The target is a DUF3006 domain-containing protein from Halobacteria, or possibly one domain of it. The binding site spans a helical stretch near its C-terminus and neighboring strands and loops, offering both charged and hydrophobic side chains.

Target sequence: MSDGTYTATVDRIEEGIAVCLLESEGEVIDERRLDAGELPDDCGEGTVLEIELRNDEVVALTPDRGESERRRERAQSRFDRLSRRPDEER

Starting binder, a nanobody: QVQLQESGGGLVEAGGSLRLSCLGSGLTLSNIPVGWFRQAPGKEREFVASIYPGDGSTNYADSVKGRFTISRDNAKNTVYLQMSSLKPEDTAVYYCAGVDHFNNVVWGQGTQVTVSS

In silico complex, binder last:
Amino acid sequence: MSDGTYTATVDRIEEGIAVCLLESEGEVIDERRLDAGELPDDCGEGTVLEIELRNDEVVALTPDRGESERRRERAQSRFDRLSRRPDEER
Amino acid sequence: QVQLQESGGGLVEAGGSLRLSCLGSGLTLSNIPVGWFRQAPGKEREFVASIYPGDGSTNYADSVKGRFTISRDNAKNTVYLQMSSLKPEDTAVYYCAGVDHFNNVVWGQGTQVTVSS
């Protein structure tokens, strides 16, 4: 991967290993596996990080709590529309 | 590949019970809203029950409250629908659905539940 900062999602944490999916333009383009103890505070599964890469290595992790909240709210809103009756309108 | 796979449907007599399962693949169900929907022949899809990430709060359609329970087993990446006191009007194809981290709606293939009198 090129050096730079990438948006990533913590997809899952298994046996102390966090699998982070690197994203570009709304698509997953790569992944990194990190010790879960290296994650920022309050960054568990489903949260968004900014990951800095240098020489294909993770050198910094920054939580994006605003984007994490926006994505959670967006997904919940879309799911709630699925559960509405067809004639529910405002 | 992201998939939801339902199982546990079948034929059961009125008053009976079934437990449906929704297995997630490529998708961690504890992190997204997940629910059960059903569709009887010639009718529109209707909401049955939902479970949300975090505290696991739940919601139910009025027609199933007190009879159906949604739950989640995070270790198995599975959401369940425990159905009790089944009635012929519960006959339908039951679908599992969720919204993933990229805001895509994911549907399972459905499992048939038939309740005989």
């Amino acid at each position: 991967m090129s050096d730079g900062t990438y948006t990533a999602t913590v997809d899952r944490i298994e046996e102390g290993i966090a699998v982070c999916l690197l994203e570009s333009e709304g698509e997953v383009i790569d992944e990194r596996r990190l010790d879960a103890g290296e994650l920022p505070d309050d960054c568990g599964e489903g949260t968004v990080l900014e990951i800095e890469l240098r020489n294909d290595e993770v050198v910094a992790l920054t939580p994006d709590r605003g984007e994490s909240e926006r994505r959670r709210e967006r997904a919940q809103s879309r799911f709630d529309r699925l559960s509405r009756r067809p004639d529910e309108e405002r | 590949q992201v998939q939801l796979q339902e199982s546990g449907g079948g034929l059961v007599e009125a008053g009976g019970s079934l437990r449906l399962s929704c297995l997630g693949s490529g998708l961690t169900l504890s992190n997204i809203p997940v629910g059960w929907f059903r569709q009887a022949p010639g009718k529109e899809r209707e909401f049955v029950a939902s479970i949300y990430p975090g505290d696991g709060s739940t919601n139910y359609a009025d027609s199933v409250k007190g009879r159906f329970t949604i739950s989640r087993d995070n270790a198995k990446n599975t959401v369940y629908l425990q159905m009790s006191s089944l009635k012929p009007e519960d006959t339908a194809v039951y679908y599992c659905a969720g919204v993933d981290h990229f805001n895509n709606v994911v549907w399972g293939q459905g499992t048939q539940v038939t309740v005989s009198s």

Numbering is sequential along each chain, and mutations always refer to the binder. Every structure here is a model, and every binding outcome is computed from such models rather than measured.

## Candidate 1

How does V105E in CDR3 compare with the starting design?

Prediction: It ranks about the same, so the start remains the running best. Glutamate keeps valine's packing on target R78 and L82 and adds a salt bridge to R78. The cost of shedding water from the new charge may offset that gain.

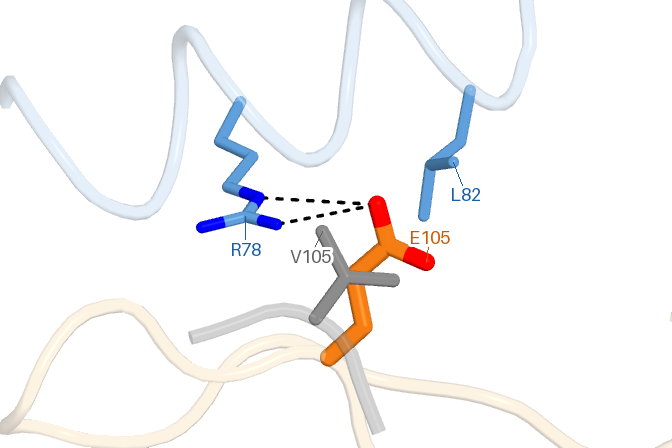
V105E beside target R78 and L82, with the old side chain gray, the new one orange and target residues blue. Throughout, dashed lines are the polar contacts of just the one model drawn; the discussion ignores those that don't recur across predictions.

## Candidate 2

What follows from N31R+S50M, in CDR1 and CDR2?

Prediction: Computed binding drops sharply, and the pair is discarded. Binder N31 only grazes target E45, while binder S50 rests on target F79. The larger replacements may crowd the interface, but the candidate cannot be placed reliably, so the cause is uncertain.

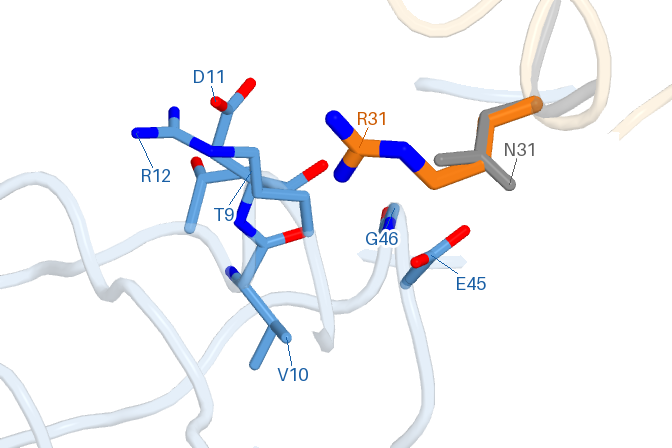
N31R, laid onto the earlier pose, near target D11, R12 and E45.

## Candidate 3

What does T28G+N31S do in CDR1?

Prediction: It ranks higher and becomes the running best. Both original residues merely skim target E45. In a shifted pose, the G28 backbone hydrogen-bonds to target D11, while S31 bonds to D11's backbone and packs on D11 and E45. Binder S30 and H101 also gain hydrogen bonds, to E45 and D11 respectively. Smaller residues probably let the loop approach this acidic patch, though neither mutation can be credited alone.

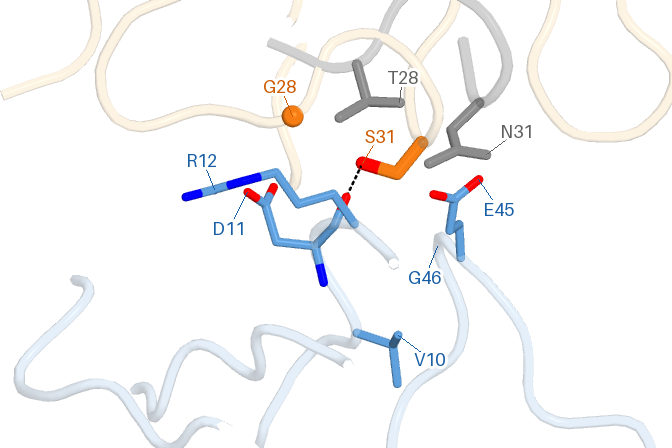
T28G and N31S near target D11, R12 and E45.

## Candidate 4

How does P33N+H101L, in CDR1 and CDR3, fare?

Prediction: It is far less likely to bind, by the model, and is dropped. N33 keeps proline's contact with target F79 but loses A75. L101 still packs on target T9, but its side chain cannot make histidine's hydrogen bond to D11. Either loss could matter.

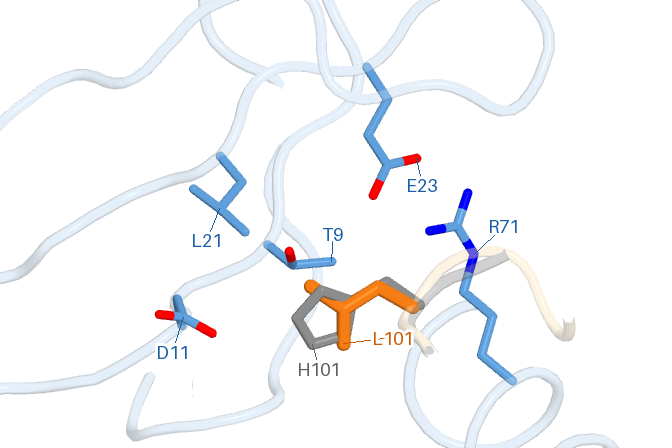
H101L near target T9, D11 and R71.

## Candidate 5

What is the effect of S30G+H101F?

Prediction: The pair is predicted to destabilize the complex greatly and is not kept. G30 lacks serine's hydrogen bond to target E45, and F101 packs on target T9 and D11 without histidine's bond to D11. Binder Y52 also leaves target F79. Packing seems a poor substitute for polar contacts here.

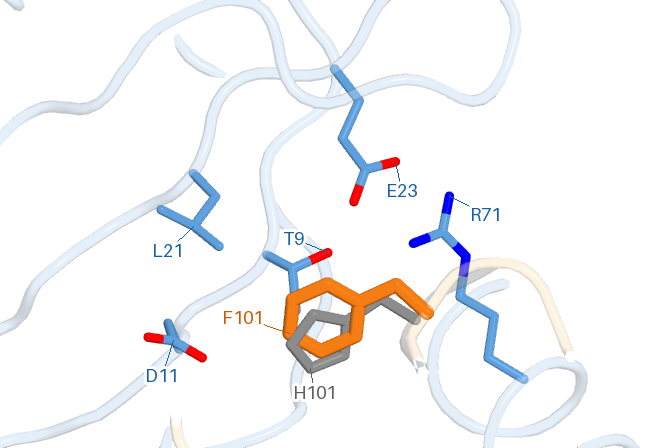
H101F near target T9, D11 and R71.

## Candidate 6

Where does G28K+V99F rank?

Prediction: It ranks lower, leaving the running best unchanged. K28 trades the backbone bond to target D11 for packing on R12. In CDR3, F99 touches the same target residues as valine: A75, R78 and F79. The pose shifts, giving the framework new contacts, but binder Y52 loses its bond to target D80 and binder H101 leaves T9. Added bulk may displace the loops.

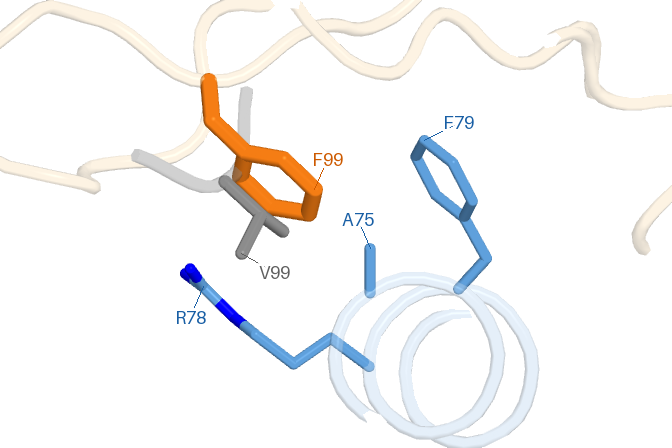
V99F against target A75, R78 and F79.

## Candidate 7

What happens with F102L+N104R in CDR3?

Prediction: Computed binding goes up, making this the running best. L102 keeps phenylalanine's packing on target E23, G26 and E27, losing V28. Whereas N104 only brushes target R78, R104 forms a salt bridge with target E27 and a hydrogen bond to the target G26 backbone. Binder H101 adds packing on D11 and a backbone bond to R71. Charge pairing plausibly helps, although the two mutations are not separated.

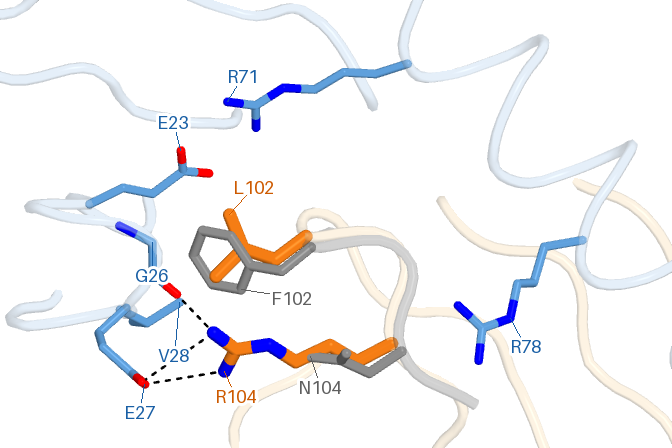
F102L and N104R near target E23, G26, E27 and V28.

## Candidate 8

How does Y52F in CDR2 affect the complex?

Prediction: Expected affinity hardly changes, and the running best stands. Without the hydroxyl, the hydrogen bond to target D80 disappears. Packing on F79 goes too, leaving Q76. Tyrosine's extra contacts apparently contribute little overall.

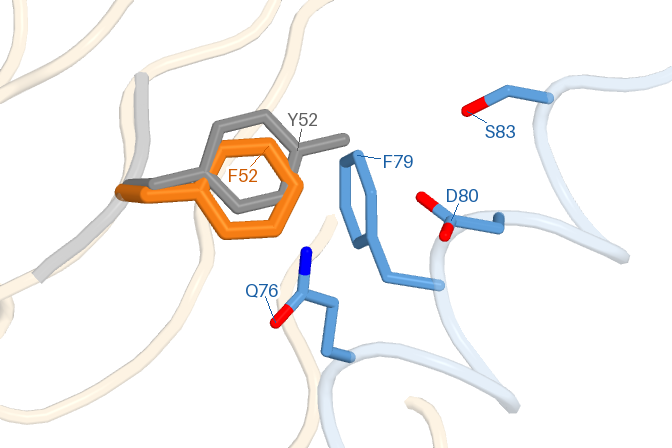
Y52F near target Q76, F79 and D80.

## Candidate 9

What comes of G98N in CDR3?

Prediction: It is expected to reduce affinity and is set aside. Both residues scarcely reach target F79, but binder R104 loses its bond to the target G26 backbone. Glycine may permit a loop shape that asparagine disturbs.

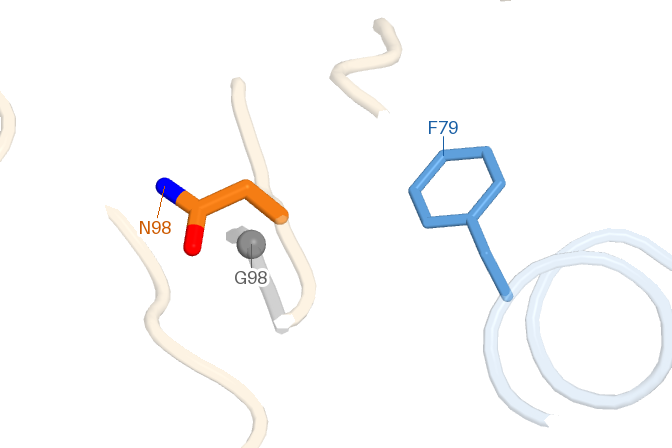
G98N near target F79.

## Candidate 10

How does S30D in CDR1 perform?

Prediction: Computed binding falls steeply, so serine stays. A hydrogen bond to target E45 gives way to neighboring negative charges. Binder G28 and S31 lose their bonds to target D11, and binder H101 loses its bond to R71. Repulsion from this lone mutation probably unsettles the surrounding network.

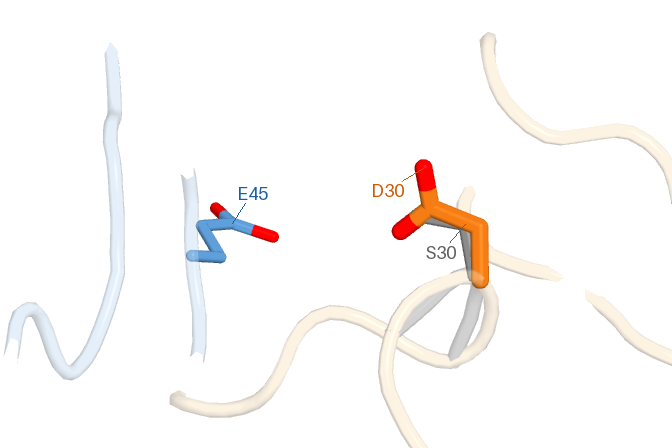
S30D near target E45, with the old binder laid onto the new pose.

## Candidate 11

What about V34W+H101Y?

Prediction: The candidate ranks far lower and is discarded. CDR1 position 34 stays marginal to target F79. Y101 packs on target T9 and D11 but lacks histidine's hydrogen bonds to D11 and R71, and binder S31, L102 and N103 also lose contacts. Tyrosine may fit poorly, or tryptophan may disrupt the nanobody's own packing.

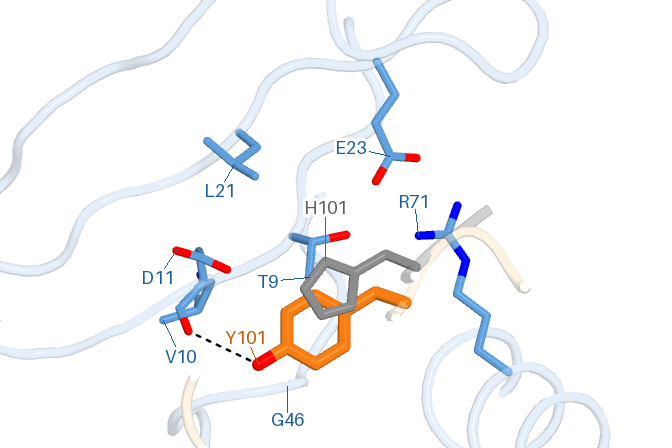
H101Y near target T9, D11 and R71.

## Candidate 12

What does V105Y do?

Prediction: Computed binding stays about level, and valine is retained. Tyrosine preserves packing on target R78 and L82 and adds a hydrogen bond to the R78 backbone. As with glutamate, an extra polar contact brings no clear benefit.

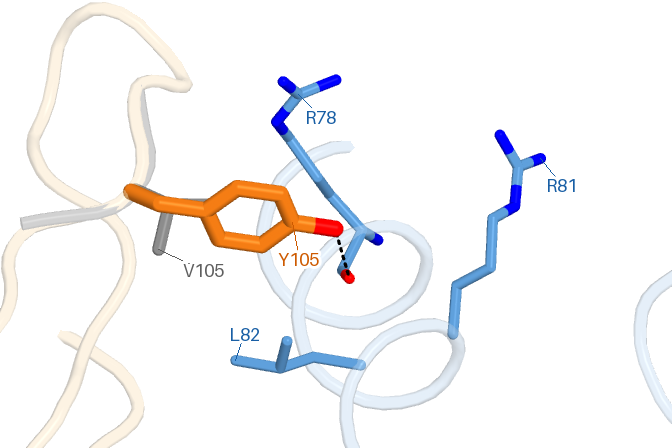
V105Y beside target R78, R81 and L82.

## Candidate 13

How does G26D+L102N, in CDR1 and CDR3, compare?

Prediction: By the model, binding is much less likely, and neither mutation is kept. Binder position 26 goes from grazing target L21 to grazing D11 and R12. N102 has only glancing contacts where leucine packs on target E23, G26 and E27. Lost packing, or an acid near D11, could be responsible.

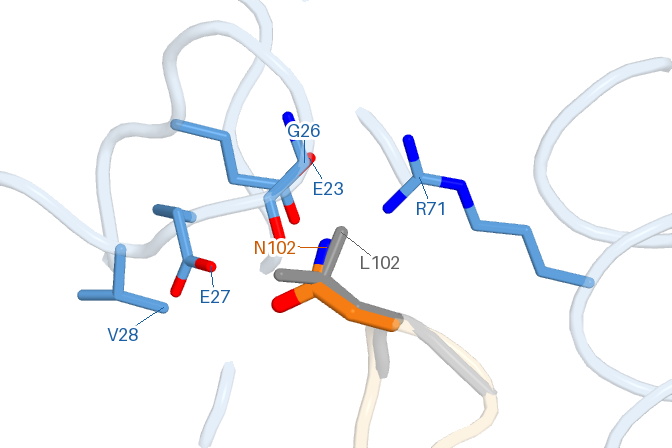
L102N near target E23, G26, E27 and V28.

## Candidate 14

What is the result of Y52K?

Prediction: It is expected to enhance affinity and becomes the running best. Like phenylalanine, lysine keeps only the contact with target Q76. Elsewhere, binder P33 gains packing on Q76 and binder F37 on target P86, although binder E44 nears the like-charged target D87. Lysine's charge may suit this acidic target, but no salt bridge appears, so its direct contacts do not explain the gain.

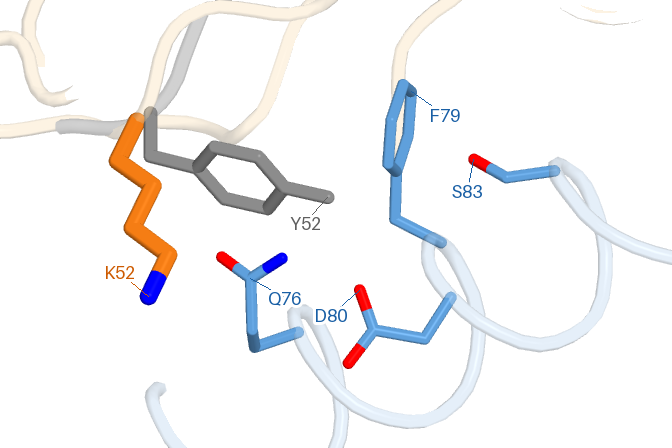
Y52K near target Q76, F79 and D80.

## Candidate 15

How does G28V+A97N fare?

Prediction: Large destabilization is predicted, so the pair is dropped. V28 packs on target E45 instead of bonding to D11, and binder S30 and S31 lose their hydrogen bonds to those residues. Position 97, at the base of CDR3, remains marginal to target F79 and L82. Valine may obstruct CDR1's close approach, though N97 could contribute.

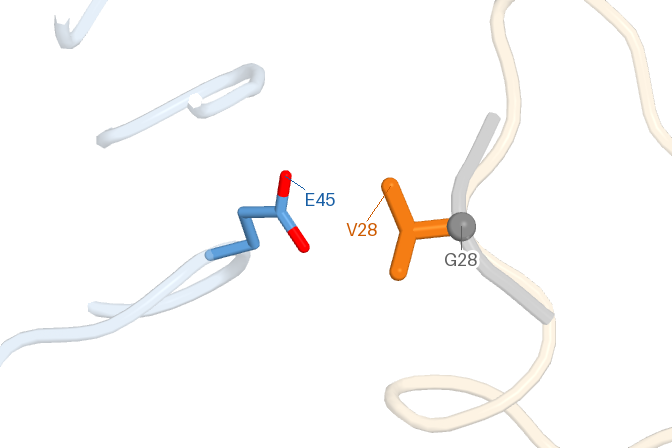
G28V near target E45, with the old binder laid onto the new pose.

## Candidate 16

What follows from V99G+R104Y?

Prediction: Computed binding goes down sharply, and the running best holds. G99 gives up valine's packing on target A75, R78 and F79, while Y104 loses the salt bridge to target E27. Binder F37 also leaves target S83 and P86. A new bond from binder N103 to target R74 apparently cannot compensate.

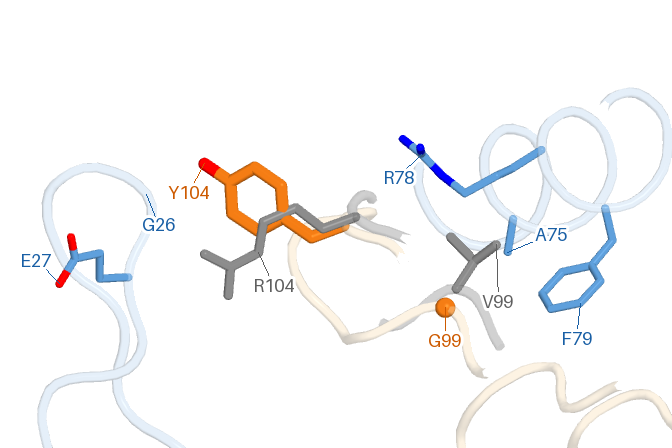
V99G and R104Y near target E27, A75, R78 and F79.

## Candidate 17

Where does K52E+L102R rank?

Prediction: It ranks far lower and is not adopted. E52 hardly reaches target Q76, and R102 abandons leucine's packing, only skimming target V28. Binder S31, F37 and R45 lose contacts too. An acid may be unwelcome near target D80, and arginine may fit poorly despite the nearby glutamates.

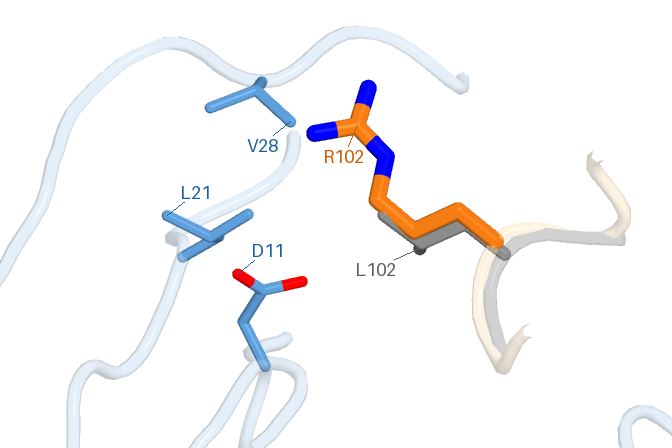
L102R near target D11, L21 and V28, with the old binder laid onto the new pose.

## What this target wants

The overall best is candidate 14, carrying T28G+N31S+Y52K+F102L+N104R. It ranks far above the start, with a confidently predicted interface.

Final sequence: QVQLQESGGGLVEAGGSLRLSCLGSGLGLSSIPVGWFRQAPGKEREFVASIKPGDGSTNYADSVKGRFTISRDNAKNTVYLQMSSLKPEDTAVYYCAGVDHLNRVVWGQGTQVTVSS

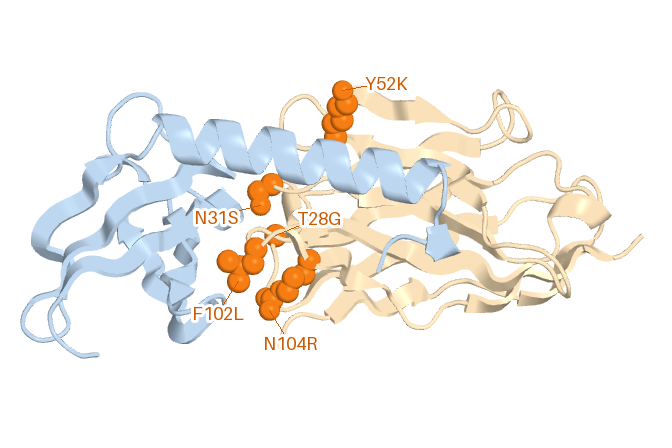
The final complex, with the target pale blue, the binder pale orange and side chains that differ from the start as orange spheres.

Along the target helix from A75 to S83, the predictions favor a largely hydrophobic surface, supplied by binder P33, F37, F47, V99, V105 and W107. Position 105 tolerates valine, glutamate or tyrosine. At position 52, lysine ranks above tyrosine.

At target D11 and E45, they favor small CDR1 residues that make hydrogen bonds, namely G28, S30 and S31, together with H101 in CDR3. At the target's E23 to E27 stretch, they favor leucine at binder position 102 for packing, paired with arginine at 104 for a salt bridge.

The clearest things to avoid are aspartate at binder position 30 and asparagine at 98, each predicted to weaken binding on its own. Evidence from paired mutations, which is less certain, also argues against enlarging G28, replacing H101 or V99, and putting asparagine or arginine at 102.